# Side-chain replacements in a minibinder against NrdR

The target is the transcriptional repressor NrdR.

Target sequence: MHCPFCNADDTKVIDSRLVGEGFQVRRRRQCVECNERFTTFEVAELIMPNVIKSNKIREPFNEDKLRNGIKRALEKRPVGLDAIEDAITRIKSKIRATGEREIPAKLIGNYVIEELKDLDKVAYIRFASVYFSFHDIEQFSNEIAKLQQK

Starting binder sequence: SSRRDRRLIRRLERLFRRFRRRFRRVIQADEEQASEAEREDAEDAQYDAQDDFLEFLLKLLRRKGGNKKVVLRYLRRYVRLNRYFQPPI

A model of the two together, with the target as the first chain:
């Protein structure tokens, strides 16, 4: 990293520690030329990929659209808002973990289906019937039969 | 036995018809530009009918010795209907 005082090409790190509840790295740096000291902060840049729709149009990821789709699938079901927000957090983490700049909407749909299988079997069927062509209804029925029976 | 199976399938048909009527009412209310209260009532009734149908469908799909071929026909009917009326995320 260049020195902000004399524009020397390099500065050395003399101290690093976690701050901001562990979400930031604070570094003390010293210029090797002018000996000036300064502080830098590193934070995560959270970038969600663009979504490729079935008609091939790209649009930015919209968390509210995801939330509303999940809430619709769970309408009148005995699933609390905390469980819904936890599921959204897990879906967003899976999307970021792909490392892709663009992802198909179908992949997001698959992540939602996985969450709904654990949350509510009725909501799972509601959602899957919208997002996935059932080329083999027998396969879908077998997946339903595998769901927890409690 | 086949007598119990026939009763269960008749109940599944009644629940499916009720769901289909409620679903069509939601679409009709939107097309008529019905009031917000009327649209909300239609949607609420649709969710109730859908849940009654899907809960019973799930019960029949888990049932040992039942007529899965007929139950799968109703699942296919549900998927076809819902596909045309529900937008993807």
């Amino acid at each position: 990293m260049h020195c902000p005082f004399c524009n020397a090409d390099d500065t050395k790190v003399i101290d690093s520690r976690l701050v901001g509840e562990g979400f930031q790295v604070r570094r003390r740096r010293q210029c090797v030329e002018c000996n000036e000291r300064f502080t830098t902060f590193e934070v995560a840049e959270l970038i969600m990929p663009n979504v490729i729709k079935s008609n091939k149009i790209r649009e930015p990821f919209n968390e509210d659209k995801l939330r509303n789709g999940i809430k619709r699938a769970l309408e009148k079901r005995p699933v609390g808002l905390d469980a819904i927000e936890d599921a959204i957090t897990r879906i967003k983490s899976k999307i970021r973990a792909t490392g892709e700049r663009e992802i198909p909407a179908k992949l997001i749909g698959n992540y939602v289906i996985e969450e709904l299988k654990d949350l509510d079997k009725v909501a799972y069927i509601r959602f899957a019937s919208v997002y996935f062509s059932f080329h083999d209804i027998e396969q879908f029925s077998n997946e339903i039969a595998k769901l927890q029976q409690k | 036995s086949s007598r119990r199976d026939r009763r269960l399938i008749r109940r599944l048909e009644r629940l499916f018809r009720r769901f289909r009527r409620r679903f069509r009412r939601v679409i009709q209310a939107d097309e008529e530009q019905a009031s917000e209260a009327e649209r909300e009532d239609a949607e609420d009734a649709q969710y109730d009918a859908q849940d009654d149908f899907l809960e019973f469908l799930l019960k029949l799909l888990r049932r040992k010795g039942g007529n899965k071929k007929v139950v799968l026909r109703y699942l296919r009917r549900y998927v076809r209907l819902n596909r045309y009326f529900q937008p993807p995320i």

All structures here are models, and every effect on binding is a prediction drawn from them, not a measurement.

## 1. L75→G and N82→G

L75→G and N82→G in the binder likely give a far poorer candidate than the template, the best design so far and initially the starting sequence. In helix 3, L75 rests against target I137, F140, S141 and I144, and N82 hydrogen-bonds to target S129. With the glycines, no reliable bound arrangement emerges. Lost contacts and a weakened helix could both contribute.

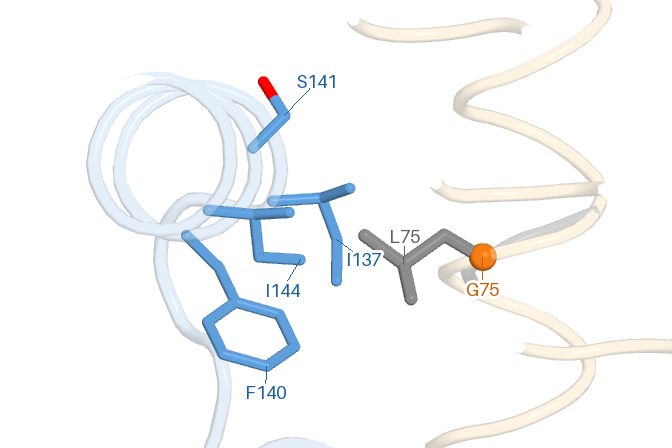
L75→G beside target I137, F140, S141 and I144, with the candidate laid onto the template's pose (old side chain gray, new orange, target blue). These views use one predicted model apiece and draw its polar contacts as dashes; some don't hold up in repeat predictions, and the text doesn't count them.

## 2. Q86→K and I89→D

After Q86→K and I89→D, the predicted affinity is lower. In the binder's terminal loop, Q86 lies against target V130, which lysine only grazes. I89 touches target L66 and F127, and its backbone hydrogen-bonds to target K53 and Y131. Aspartate holds none of these contacts, plausibly because a charged group suits a nonpolar site poorly.

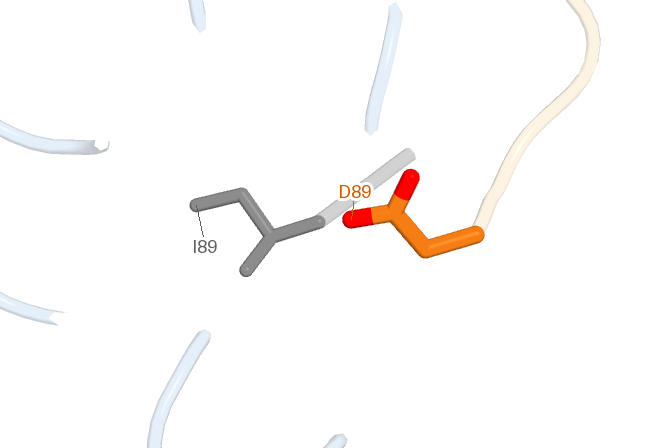
I89→D, with the old binder laid onto the new pose and no target residue near enough to draw.

## 3. R83→L and P87→Y

Computationally, the candidate carrying R83→L and P87→Y binds comparably to the template. Both original residues only skim the target. The leucine, in helix 3, settles against target V130, and the tyrosine, in the loop, spreads over target R72, A73, R126, F127 and V130. The added contact brings no evident gain, and the template stays.

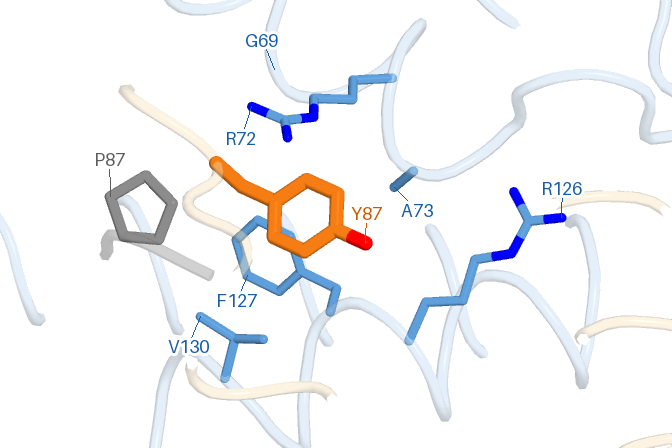
P87→Y among target R72, A73, R126, F127 and V130, with the old binder laid onto the new pose.

## 4. Y47→F, Q86→F and I89→M

Y47→F, Q86→F and I89→M likely make a poorer binder than the template. In helix 2, F47 keeps the tyrosine's contacts with target E75 and R126 and adds K76. F86 reaches beyond target V130 to R72, A73 and R126. M89 still meets target L66 and F127 but loses the backbone bond to Y131. That loss may matter, though the replacements cannot be separated.

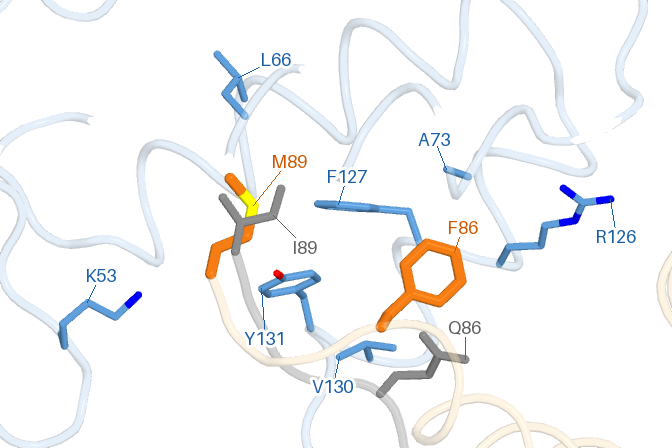
I89→M and Q86→F near target K53, L66, R126, F127, V130 and Y131.

## 5. L72→F, R76→E and N82→W

After L72→F, R76→E and N82→W, all in helix 3, the modelled affinity is about the same. F72 keeps target E138 but trades I137 for S141. Binder E76 touches target I137 as the arginine did, despite the reversed charge. W82 gives up the bond to target S129 and instead leans on R126 and bonds to its backbone, perhaps an even exchange.

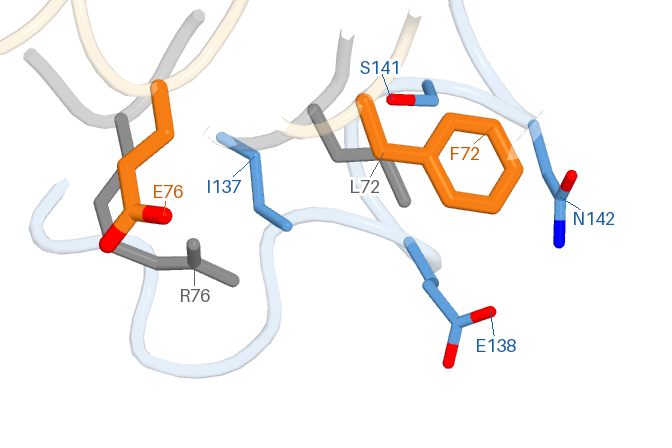
L72→F and R76→E beside target I137, E138, S141 and N142.

## 6. L72→F, Q86→F and P87→H

The candidate carrying L72→F, Q86→F and P87→H is computed to bind less favorably than the template. The phenylalanines repeat their earlier contacts, while H87 loses the proline's faint touch on target R72 and V130. Binder I89 also slips from target L66, but it did so in candidate 5 without a net cost. The contacts leave the decline unexplained.

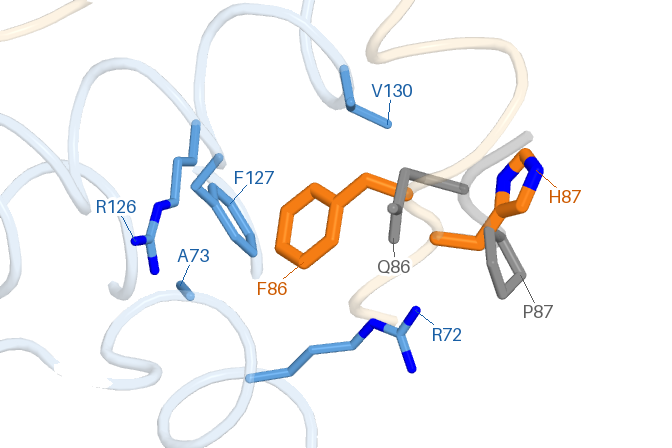
Q86→F and P87→H near target R72, A73, R126, F127 and V130.

## 7. D48→Y, L61→Y and I89→Q

D48→Y, L61→Y and I89→Q likely yield a much poorer binder. In helix 2, Y48 merely rests against target K76, where aspartate formed a salt bridge, and Y61 meets target A145 in place of I144. Polar Q89 finds no lasting partner. An ion pair and nonpolar contacts disappear together, and any of these losses could contribute.

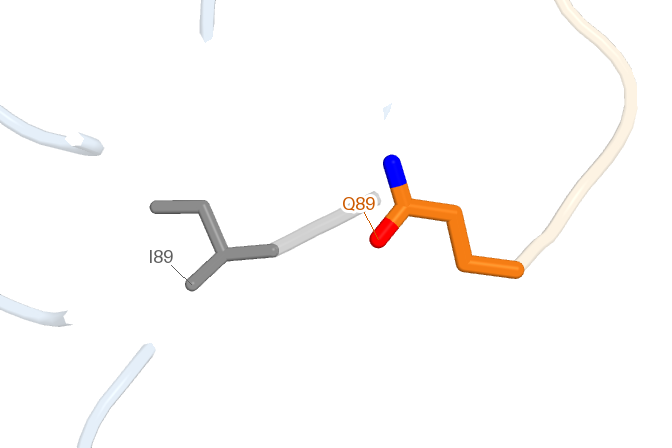
I89→Q, with the old binder laid onto the new pose and no target residue within drawing distance.

## 8. Y47→K, E55→W and L61→M

After Y47→K, E55→W and L61→M, the expected affinity is much lower. K47 gains a salt bridge to target E75 but leaves R126. W55 retains target V122 and forfeits the salt bridge to R77, while M61 still touches target I144. Helix 2 gains a positive charge and loses a negative one, probably a poor match for target K76, R77 and R126.

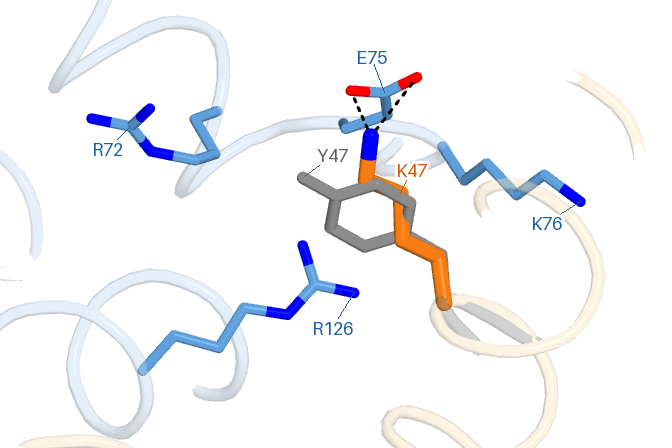
Y47→K among target R72, E75, K76 and R126.

## 9. A45→L, Y47→F and R62→A

In the models, the candidate carrying A45→L, Y47→F and R62→A binds about as well as the template. Position 45 makes no lasting contact with either side chain. F47 adds target R72 to the tyrosine's partners. A62 removes a positive charge near target K121 and touches Q148, but any relief of repulsion produces no overall gain.

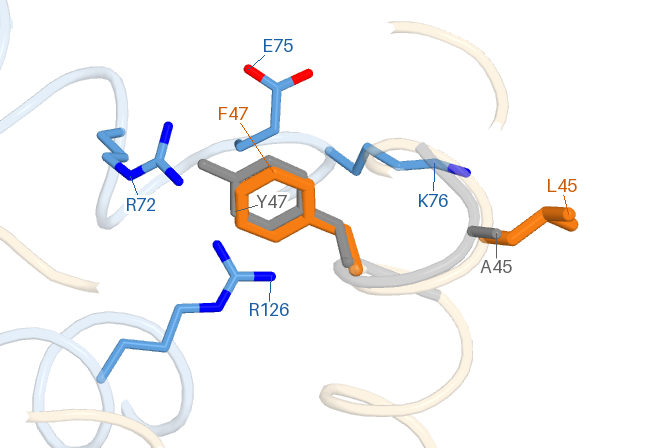
Y47→F and A45→L, shown with target R72, E75, K76 and R126.

## 10. D44→S, Y78→E and I89→V

D44→S, Y78→E and I89→V likely leave the binder far poorer than the template. In helix 2, S44 turns a salt bridge with target K76 into a hydrogen bond. In helix 3, E78 scarcely reaches target S129, which the tyrosine covered. The shorter V89 keeps target L66 and K53 and gains I108, but loses F127 and Y131. Several interactions change at once, so the cause is uncertain.

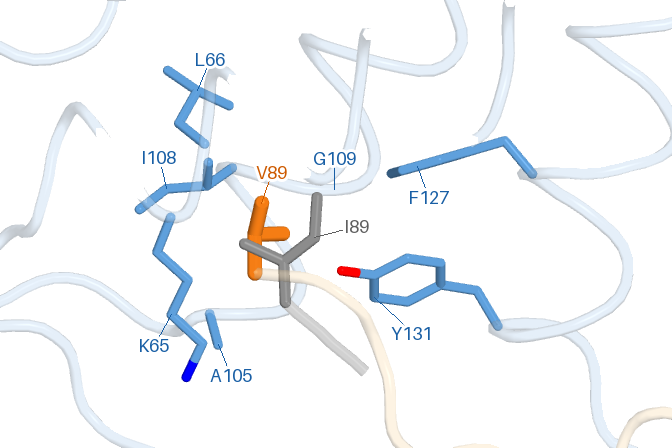
I89→V among target K65, L66, I108, F127 and Y131.

## 11. D48→P and Q50→L

After D48→P and Q50→L, the computed affinity drops. P48 abandons the salt bridge to target K76 and places a residue without a backbone NH inside helix 2, which may distort it. L50 lies against target R126 as glutamine did, but its side chain cannot hydrogen-bond.

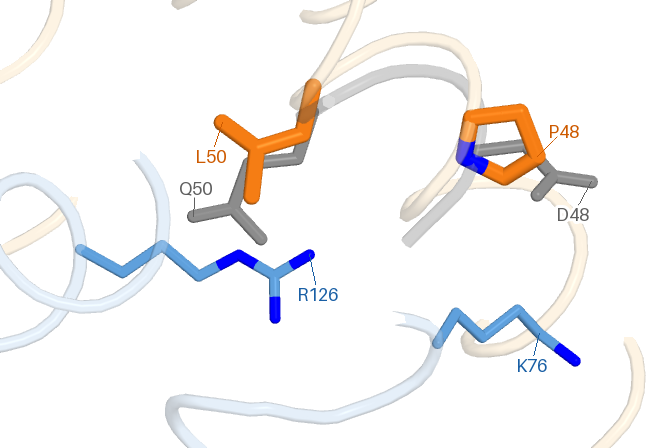
Q50→L and D48→P beside target K76 and R126.

## 12. L75→A, N82→A and I89→A

Computationally, the candidate carrying L75→A, N82→A and I89→A binds far less favorably than the template. Trimming the residues that meet target F140, S129 and F127, respectively, leaves no dependable model of the complex. Alanine favors helices, so missing side-chain contacts are a likelier explanation than the flexibility that glycine introduced in candidate 1.

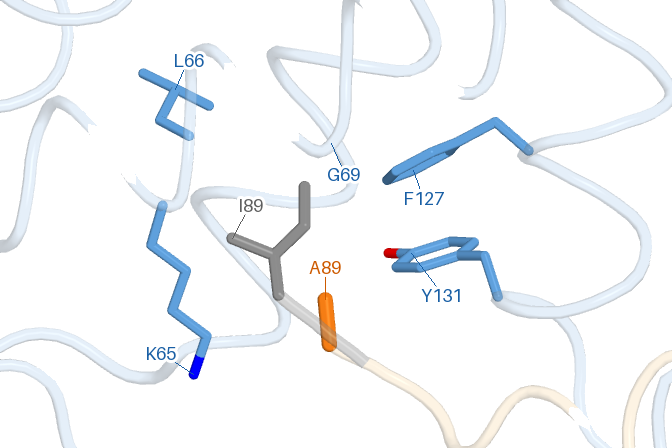
I89→A near target K65, L66, G69, F127 and Y131.

## 13. L58→F and L61→Y

L58→F and L61→Y in helix 2 likely make a far poorer binder. F58 preserves the leucine's contacts with target K121, I125 and I144, whereas Y61 again shifts from target I144 to A145. Every candidate altering L61 has fared much worse, which suggests that leucine fits best there, although it is never changed alone.

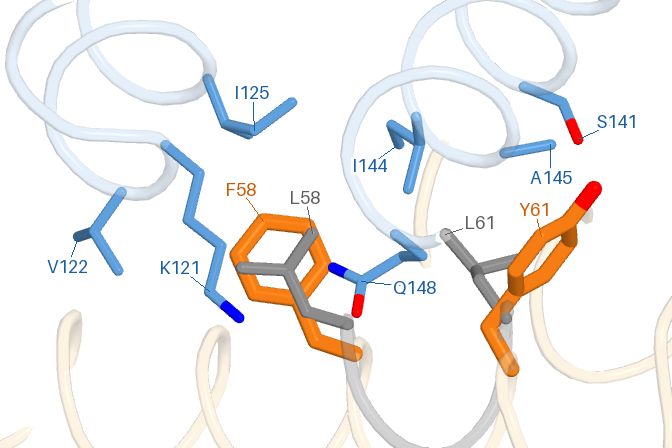
L58→F and L61→Y beside target K121, I125, I144 and A145.

## 14. Y47→F, D51→N and L72→F

After Y47→F, D51→N and L72→F, the predicted affinity is higher, and this candidate becomes the template. F47 lies against target E75, K76 and R126, and F72 moves from target I137 and E138 to S141. In helix 2, N51 exchanges salt bridges with target R77 and R126 for hydrogen bonds to R126 and the E75 backbone. Binder Q50 also gains a bond to target R126.

Unlike aspartate, asparagine can both donate and accept hydrogen bonds, which may suit a position between a backbone carbonyl and an arginine. Both phenylalanines have appeared before without a gain, hinting at N51, but the combination could be responsible.

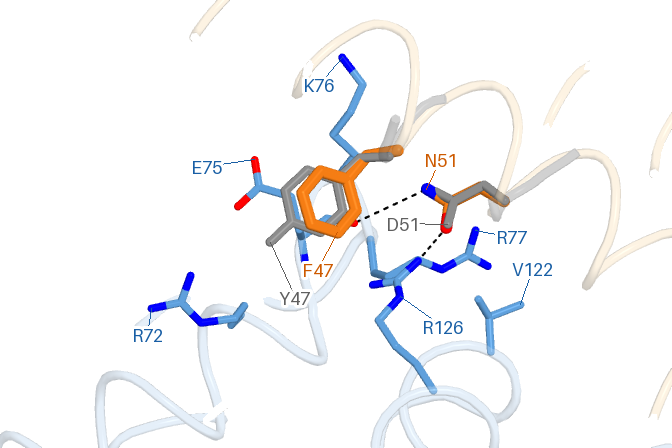
Y47→F and D51→N among target E75, K76, R77, V122 and R126.

## 15. R62→K and V79→A

The candidate carrying R62→K and V79→A is predicted to bind comparably to the new template, which is retained. K62 leaves target Q148 and only brushes K121. In helix 3, A79 keeps the valine's contact with target F140 but loses S129. Binder N51 also loses its bond to the target E75 backbone, so that bond seems dispensable here.

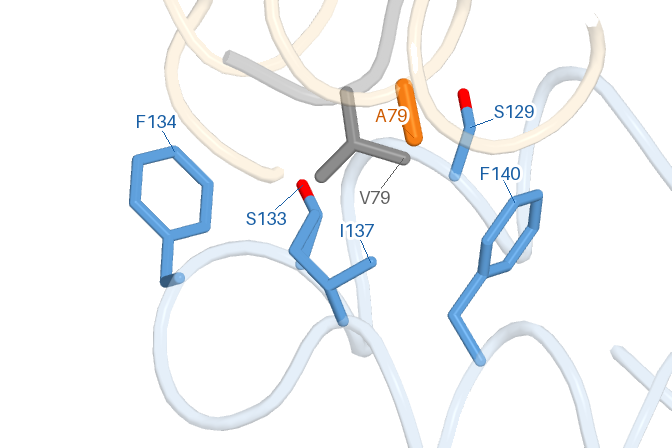
V79→A beside target S129, F134, I137 and F140.

## 16. Q50→L, L54→M and R62→L

Q50→L, L54→M and R62→L likely give a poorer binder than the template. L50 cannot hydrogen-bond to target R126, and M54 moves from target V122 and I125 toward that arginine. L62 still touches target Q148. Binder F47 and N51 both lose target R126, so a disturbed arrangement around it may underlie the decline.

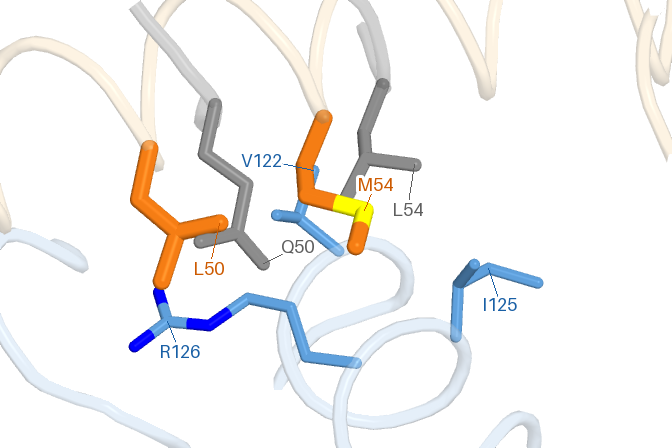
L54→M and Q50→L near target V122, I125 and R126.

## 17. Q50→Y and R76→I

After Q50→Y and R76→I, the modelled affinity is much lower. Y50 keeps a hydrogen bond to target R126 and adds V122, while I76, like the arginine, only grazes target I137. The local contacts do not explain so large a drop. Farther away, binder L75 loses target S141 and binder I89 loses target F127, possibly reflecting a shifted fit.

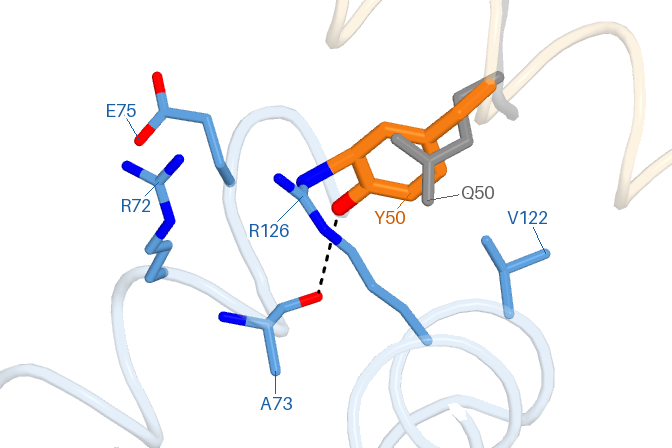
Q50→Y among target R72, E75, V122 and R126.

## 18. F72→Y and F85→L

Computationally, the candidate carrying F72→Y and F85→L binds on a par with the template, which stays. Y72 meets target S141 just as phenylalanine does, with no new bond from its hydroxyl. At the end of helix 3, F85 hardly reaches target R72 and V130, whereas L85 bonds to R72 through its backbone. Both replacements appear tolerated.

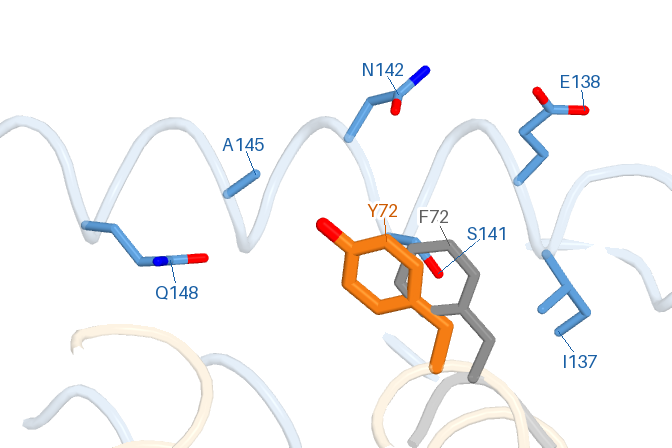
F72→Y beside target I137, E138, S141 and A145.

## 19. D44→S and L58→Y

D44→S and L58→Y likely make a better binder, and this candidate becomes the template. S44 again substitutes a hydrogen bond for the salt bridge to target K76. Y58 keeps target K121, gives up V122 and I125, and reaches L147, touching it and hydrogen-bonding to its backbone. Binder E55 gains a salt bridge to target K121, while binder Q50 loses target R126.

The tyrosine hydroxyl offers a bond that leucine and phenylalanine cannot, a plausible source of the gain, though its effect is not separated from that of S44.

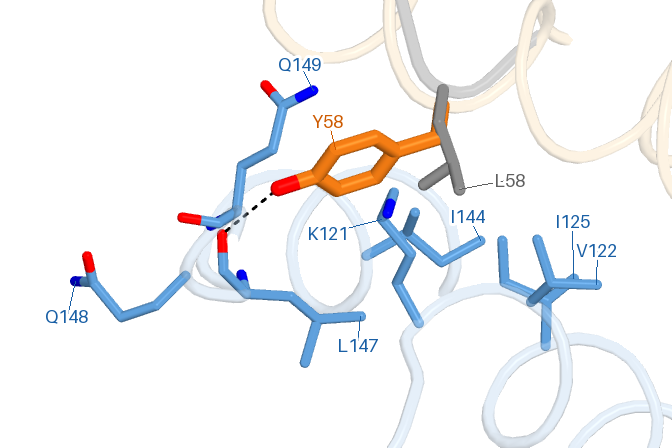
L58→Y among target K121, V122, I125, L147 and Q148.

## What NrdR wants from a binder

Candidate 19 is the best design overall, with a confidently modelled interface and stronger predicted binding than the start. It carries D44→S, Y47→F, D51→N, L58→Y and L72→F.

Final binder sequence: SSRRDRRLIRRLERLFRRFRRRFRRVIQADEEQASEAEREDAESAQFDAQNDFLEFLYKLLRRKGGNKKVVFRYLRRYVRLNRYFQPPI

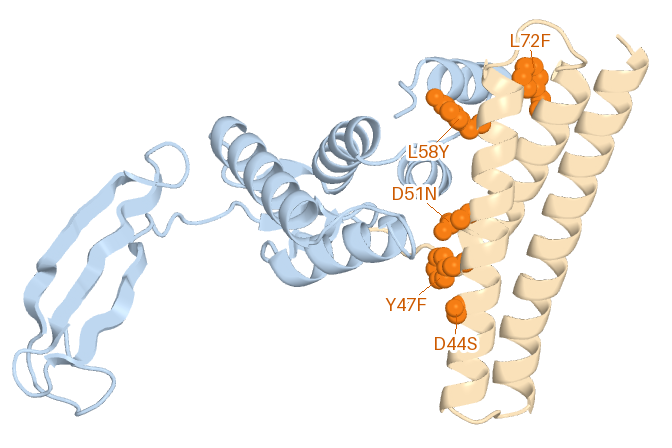
The whole final complex, with the target pale blue, the binder pale orange and the side chains that differ from the start as orange spheres.

Because replacements always come in groups, each positional preference is an inference. Against target E75, K76, R77 and R126, the predictions favor a helix 2 that is neutral to acidic: an aromatic ring at binder position 47, a hydrogen-bonding amide at 51, and carboxylates at 48 and 55 for salt bridges. Serine suffices at 44.

For the target surface formed by V122, I125, I137, F140 and I144, they favor leucines at binder positions 54, 61 and 75. At its edges, Y58 bonds to the target L147 backbone, binder position 72 accepts an aromatic ring, and binder N82 bonds to target S129 and the R126 backbone. The terminal I89 fits against target I108 and F127, with its backbone bonded to K53, and every candidate replacing it is predicted to bind more weakly.

The predictions argue against stripping the side chains from binder L75 and N82 together, altering L61 or I89, or introducing lysine at 47 or proline at 48. Candidates that replace binder Q50 or Q86 also consistently fare worse, although neither is a main contact in the final model. Extra aromatic contact from the terminal loop brings no predicted benefit, so matching side-chain chemistry to the target appears to matter more than covering more of it.